# Nanobody design against a PaaI family thioesterase from Myxococcia

Target: MSADESGPSRPPQRIWAEPAPGKLMGRGHNAGDLLEAYDWDVIERRDGLLRVGVHLPDALRNPKNELFGGFTPTYVDLVALHTYWAGREARPGHPWLATLNMRVDYYAPVRGPRFEIEGRVVNRRGAMTFIETLFFHPEGEALAYGYTTLREV

Starting nanobody (numbered sequentially along the chain): DVQLVESGGGLVHPGGSLRLSCAASGRTSDVVSMGWFRQAPGKDREFVAAIYWANDFTYYADSVQGRFTISRDNDKNSVYLQMNSLKPEDTAVYYCAARLRIKDLALGIVEFYWGRGTQVTVSS

Predicted structure:
């Protein structure tokens, strides 16, 4: 999860609600709200794996009514961060994560109303974690692939 | 490959109920979810419901939420669709479907299998 406590504030930087049961995030996170991540269903979450069901927001659609490809990396980054934490207990003083690299391959248009995203940890090495992400429709079409390197800082 | 055999379709009056069954055979150890789709004449096939082996998570299309219930039999690689409060709009061929574990995300191969379908007709 990206750090947003870099401002001058001394109160905790928690600015969004607790997620509802079965949801990934609560409301109030600016990027999460843009993606409507508060409405994502967590299909599976365990160490090294996150699977979510996603509704494609109207606001992120291009003129062909498909996900504007510039937002695909935002989905990849958010899923990768939550995949890093999947199945792990949060603890005081846990590390901040920096995205060192992200590759996105586009296979087919991401169409609504719903698609799925699966994130998997490929490997962990010291402070580095490598995460793959696949976008697909429930009926089997692969849409996009992400590869993300996260570093604890 | 996975073979899927549906049963339980038929004719019912509005407000009635039906229970569809689907049995999977073949490469069933790789199946990670099963579900139901339907296709009315002249329309595209549409999602109805799915159940995922992980935590038995269930997901329903808005048009059937609260009326249909998907469940599975752990011992038999079978799923069921209990359809209550049926409406004429539910008339369609119902297809069972199964998705297999994605072995390698980088290859982007998603294996998905269909049954041959069972007819559900809701009419006076």
């Amino acid at each position: 999860m990206s750090a947003d406590e870099s401002g001058p504030s001394r109160p905790p930087q928690r600015i969004w609600a607790e997620p509802a049961p079965g949801k990934l995030m609560g409301r109030g996170h600016n990027a999460g709200d843009l993606l409507e991540a508060y409405d994502w269903d967590v299909i599976e979450r365990r160490d090294g794996l996150l699977r979510v069901g996603v509704h494609l927001p109207d606001a992120l659609r291009n003129p062909k009514n498909e996900l504007f490809g510039g937002f695909t990396p935002t989905y990849v980054d958010l899923v990768a961060l939550h995949t890093y934490w999947a199945g792990r207990e949060a603890r005081p003083g846990h590390p901040w994560l920096a995205t060192l690299n992200m590759r996105v391959d586009y296979y087919a248009p991401v169409r609504g109303p719903r698609f799925e995203i699966e994130g998997r940890v490929v490997n962990r090495r010291g402070a580095m974690t490598f995460i793959e992400t696949l976008f697909f429709h429930p009926e089997g079409e692969a849409l996009a692939y992400g590869y993300t390197t996260l570093r604890e800082v | 490959d996975v073979q899927l055999v549906e049963s339980g379709g038929g004719l019912v009056h509005p407000g009635g109920s039906l229970r569809l069954s689907c049995a999977a055979s073949g490469r069933t150890s790789d199946v990670v979810s099963m579900g139901w789709f339907r296709q009315a004449p002249g329309k595209d096939r549409e999602f109805v419901a799915a159940i995922y082996w992980a935590n038995d998570f269930t997901y329903y299309a808005d048009s059937v939420q609260g009326r249909f219930t998907i469940s599975r039999d752990n011992d038999k690689n079978s799923v069921y669709l209990q359809m209550n409060s049926l409406k004429p709009e539910d008339t369609a061929v119902y297809y069972c479907a199964a998705r297999l574990r994605i072995k390698d995300l980088a290859l982007g191969i998603v294996e998905f299998y269909w049954g041959r379908g069972t007819q559900v007709t809701v009419s006076s």

Nothing was tested at the bench, so every structure and every effect on binding here is a computed prediction.

## Round 1

R to W at position 99, V to T at 110 and F to T at 112, all in CDR3, made the predicted affinity far lower than that of the starting design. The variant could not be placed reliably. R99 had formed a salt bridge with target E116, V110 had lain against target F136 and G140, and F112 had covered target P138 to G140. Losing a charge pair and hydrophobic surface together may have been too much.

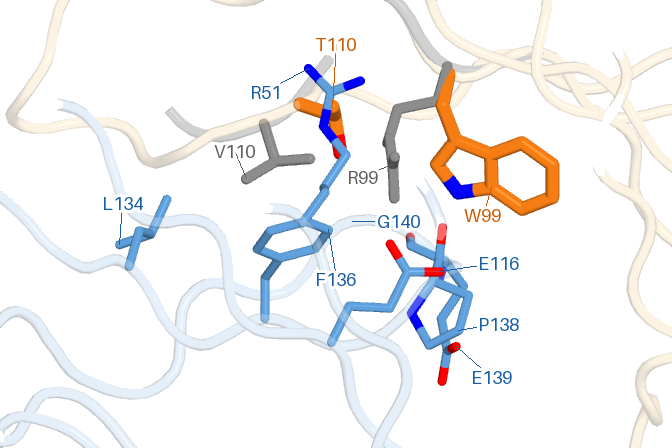
R to W at 99 and V to T at 110, overlaid on the earlier pose near target E116, F136 and G140, with old side chains gray, new ones orange and target residues blue. Each close-up shows one of several predicted models, with close polar atoms joined by dashes; only those that persist from model to model count as bonds in the text.

## Round 2

With N to Q at position 55, G to Y at 108 and V to I at 110, the binder was predicted to grip far worse. In CDR2, Q55 only grazed the target, as N55 had. Y108 pressed against target L134 and A142, which glycine had merely brushed, but I110 lost target F136 and binder I102 lost L134. The tyrosine may have crowded CDR3, though no change was isolated.

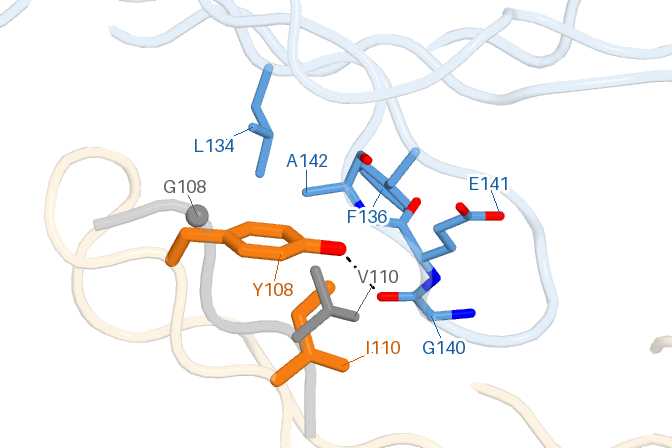
V to I at 110 and G to Y at 108, with target L134, F136, G140 and A142.

## Round 3

L to V at position 105 gave a variant expected to associate far less readily than the best design so far. No dependable pose emerged. In CDR3, L105 had rested on target R120, E132 and L134. Valine is shorter and branches next to the backbone, so it probably could not fill that space.

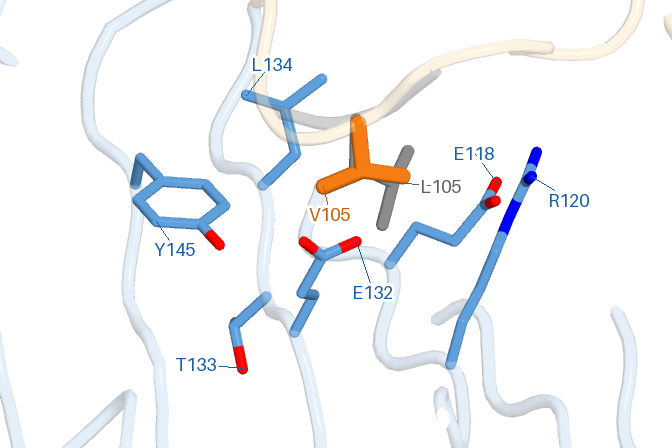
L to V at 105, with target R120, E132 and L134.

## Round 4

After Y to V at position 59, R to G at 99 and F to I at 112, the modelled affinity fell steeply. The binding geometry was unresolved. In CDR2, Y59 had hydrogen-bonded to target R114, which valine's side chain cannot do. Glycine removed the charge facing target E116, and isoleucine replaced the flat ring lying on target P138 to G140. Any of these could have mattered.

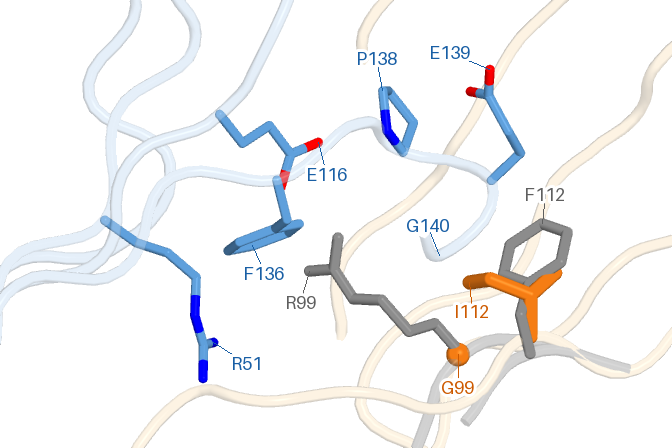
F to I at 112 and R to G at 99, overlaid on the earlier pose near target E116, F136 and E139.

## Round 5

With Y to F at position 52, G to Q at 108 and F to Y at 112, the predicted grip was much weaker. The model settled on no clear complex. Phenylalanine lacks the hydroxyl that let Y52, in CDR2, hydrogen-bond to target E116. The other changes added polar bulk near target L134 and E139, so the hydroxyl could not be singled out.

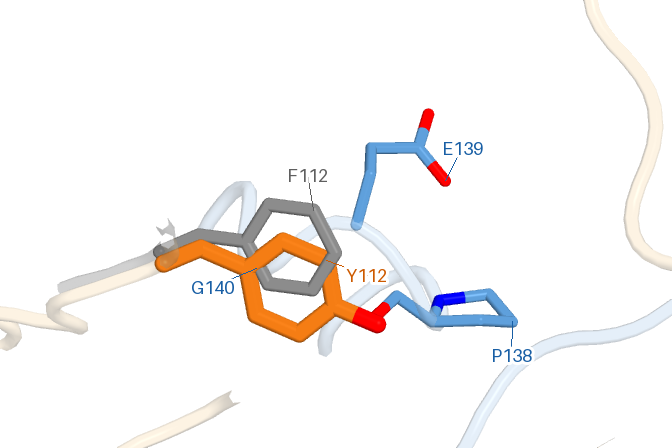
F to Y at 112, with target P138, E139 and G140.

## Round 6

The variant with A to V at position 54, L to V at 105 and F to G at 112 was predicted to bind far less readily. Its placement was uncertain. A54, in CDR2, had sat against target E44, and glycine stripped away the ring beside target E139. Valine at 105 had already been damaging alone, so this said little about the other changes.

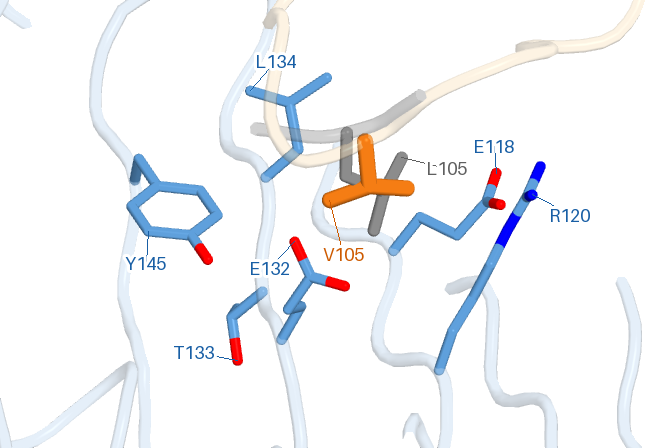
L to V at 105, with target R120, E132, L134 and Y145.

## Round 7

A to R at position 106 raised the predicted affinity, making this the best design so far. Like alanine, this CDR3 arginine leaned on target Y145, and it added a backbone hydrogen bond with target Y107, despite sitting near the like charge of target R103.

Elsewhere, binder F47 and Y59 picked up target P138, N55 hydrogen-bonded to the backbone of target I43, and Y59 lost its bond to target R114. The longer side chain may have helped the whole binder settle differently.

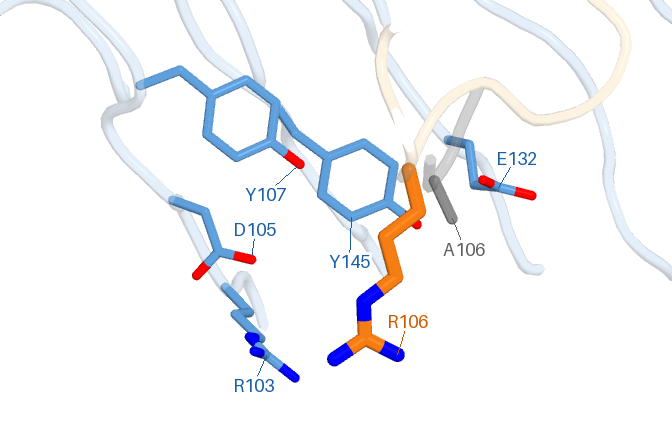
A to R at 106, with target R103, Y107 and Y145.

## Round 8

With Y to R at position 52, R to H at 99 and V to G at 110, the binder was expected to hold on far worse than the new best design. No trustworthy pose was found. Both Y52 and R99 had engaged target E116, and the shorter, mostly neutral histidine would be a poor salt-bridge partner. Glycine also left nothing to cover target F136.

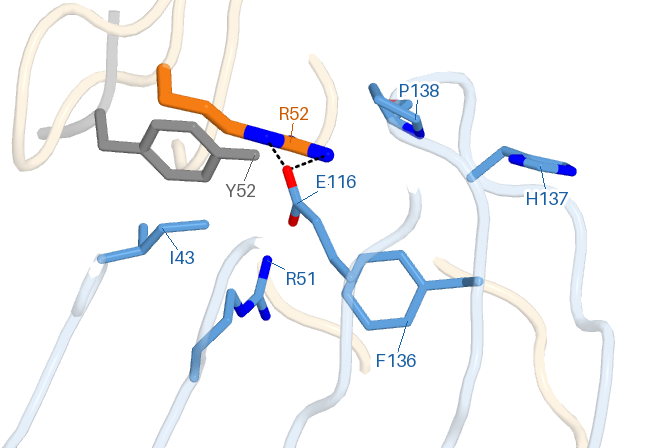
Y to R at 52, with target I43, R51 and E116.

## Round 9

R to K at position 99, G to D at 108 and F to N at 112 left the binder far less ready to associate, as modelled. Again the pose was unresolved. Lysine kept the charge but lacked arginine's broad head group for pairing with target E116. Aspartate put a charge near hydrophobic target L134, and asparagine removed the ring against target E139 and G140. Their separate effects remained unknown.

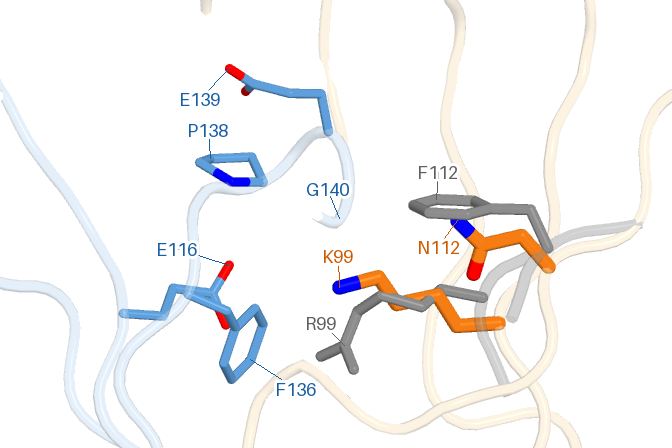
R to K at 99 and F to N at 112, overlaid on the earlier pose near target E116, E139 and G140.

## Round 10

Y to R at position 52, on its own, put the computed affinity far below that of the best design so far. R52 still touched target I43 and turned the hydrogen bond with target E116 into a salt bridge. However, binder F47 lost target P138, while N55 and F57 lost their contacts with target I43. The tyrosine ring probably supported the surrounding interface in a way that a charge pair could not replace.

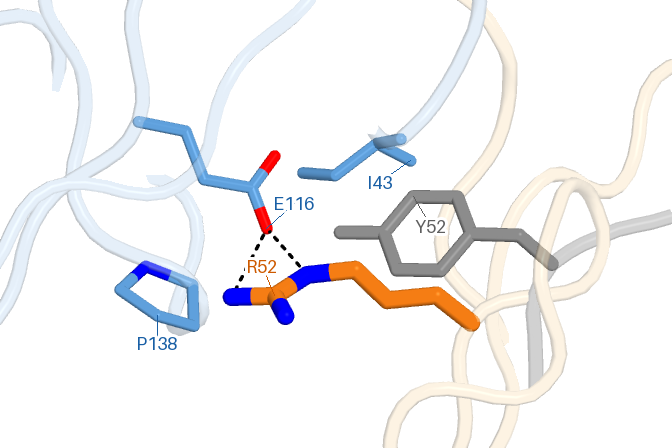
Y to R at 52, with target I43, E116 and P138.

## Round 11

With R to Q at position 101, V to I at 110 and E to D at 111, the binder was predicted to grip better, and all three CDR3 changes were kept. R101 had sat near the like charge of target R120, whereas neutral Q101 just skimmed target R51. I110 kept target F136 and G140 and also reached A142. Position 111 made no lasting contact before or after.

Less repulsion and fuller packing were plausible reasons, but neither was isolated. I110 had also appeared in round 2's much weaker variant, so its value may depend on its neighbors.

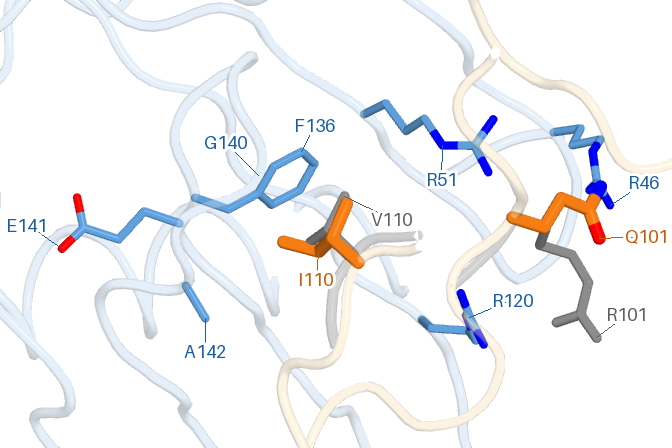
V to I at 110 and R to Q at 101, with target R51, R120, F136 and A142.

## Round 12

The variant with A to H at position 54, R to W at 99 and I to Y at 102 was expected to associate far less readily than the round 11 design. It had no credible pose. I102, in CDR3, had nestled against target L134 and F136 while its backbone bonded with target R120. Bulky rings may have fitted poorly there or beside target E44, and tryptophan again removed the salt bridge to target E116.

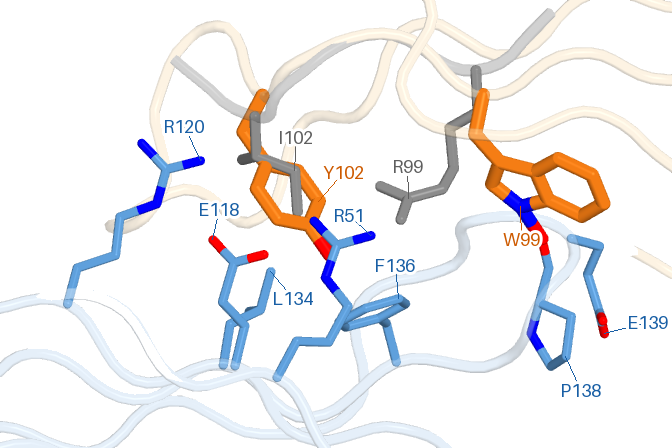
I to Y at 102 and R to W at 99, with target R51, R120, L134 and F136.

## Round 13

S to N at position 33 left the predicted affinity about the same, and the change was not kept. Neither residue at this CDR1 position touched the target consistently, which probably explains the indifference.

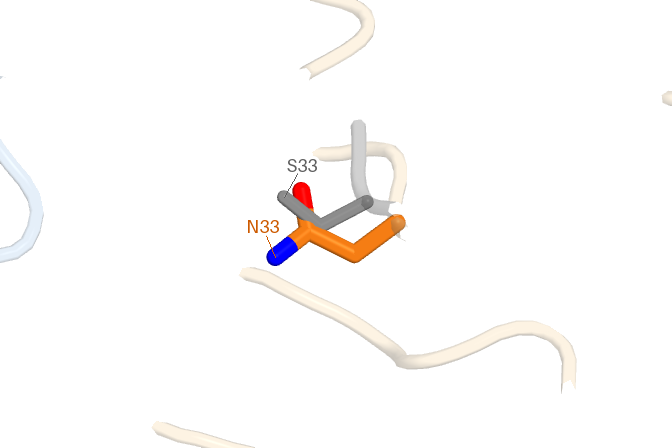
S to N at 33, with no target residue near enough to draw.

## Round 14

With R to M at position 106, the modelled grip was about the same, so arginine stayed. Methionine preserved both the packing on target Y145 and the backbone bond with target Y107. This suggested that round 7's gain owed more to a long side chain than to positive charge.

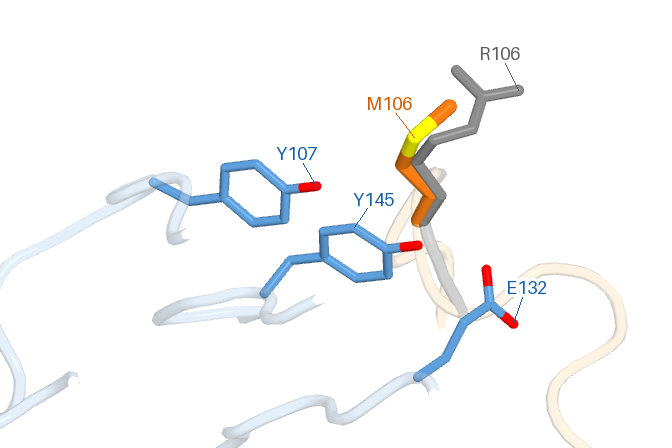
R to M at 106, with target Y107, E132 and Y145.

## Round 15

F to L at position 57, Y to R at 59 and L to F at 105 gave a binder predicted to associate less readily. In CDR2, L57 kept the contacts with target D41 and I43. Y59 had been touching target P138 and bonding to the backbone of target F115. R59 traded these for a salt bridge with target E116, close to the like charge of target R114.

F105 kept leucine's contacts and spread onto target E118 and T133. Repulsion at 59 or crowding at 105 may have outweighed the added contacts.

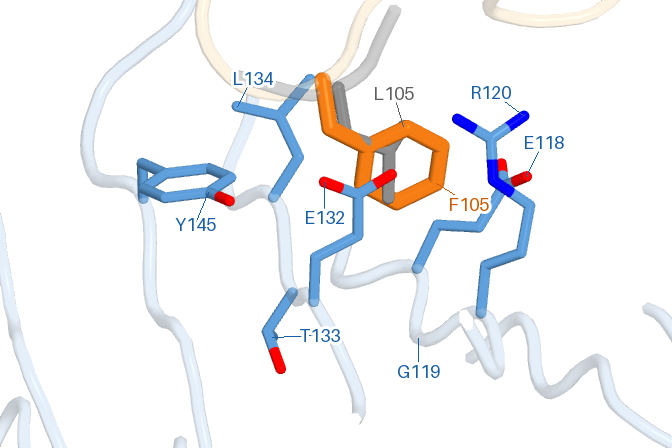
L to F at 105, with target E118, R120, E132, T133, L134 and Y145.

## Round 16

F to W at position 112 lowered the predicted affinity relative to the best design so far. Tryptophan hydrogen-bonded to the backbone of target E139 but gave up phenylalanine's packing on E139 and G140. The larger ring probably fitted this loop less snugly.

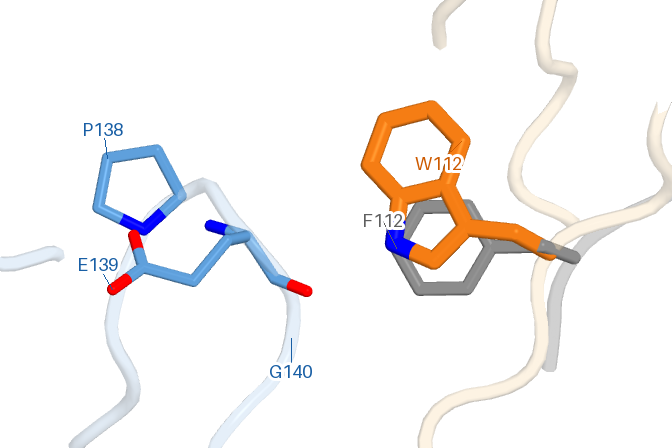
F to W at 112, with target P138, E139 and G140.

## The final design and what the target wants

The overall best was the round 11 design, carrying R to Q at position 101, A to R at 106, V to I at 110 and E to D at 111. It was predicted to bind far better than the start, with a confidently modelled interface.

Final sequence: DVQLVESGGGLVHPGGSLRLSCAASGRTSDVVSMGWFRQAPGKDREFVAAIYWANDFTYYADSVQGRFTISRDNDKNSVYLQMNSLKPEDTAVYYCAARLQIKDLRLGIIDFYWGRGTQVTVSS

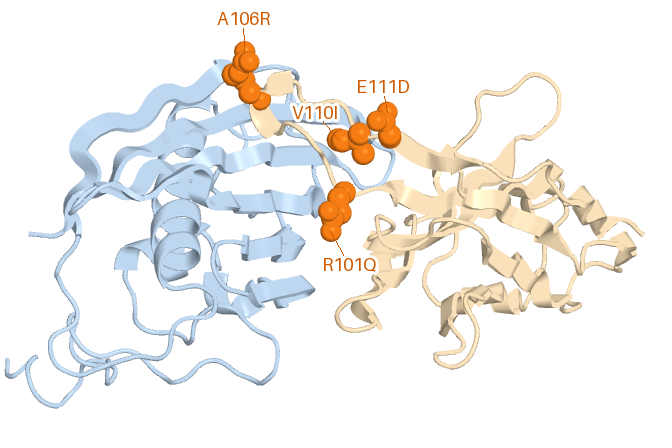
The whole final complex, with the target pale blue, the binder pale orange and the changed side chains as orange spheres.

The predictions favored a largely hydrophobic CDR3 lying across the target's strands: I102 on L134 and F136, L105 among R120, E132, L134 and Y145, and I110 on F136, G140 and A142. Binder position 106 did best with a long side chain against target Y145, charged or not.

Aromatic residues carried much of the rest. Binder F37, F47, Y59 and F112 covered the target's P138 to G140 loop, while Y52 and F57 lay on target I43. Target E116 was best served by binder Y52 and R99 together, although R99 was only ever replaced alongside other changes.

The clearest things to avoid were valine at 105, arginine at 52 and tryptophan at 112, each predicted to weaken binding on its own. More tentatively, the predictions favored keeping glycine at 108 and a neutral residue at 101, near the target's arginines. A new salt bridge or hydrogen bond did not appear to pay when it cost existing packing.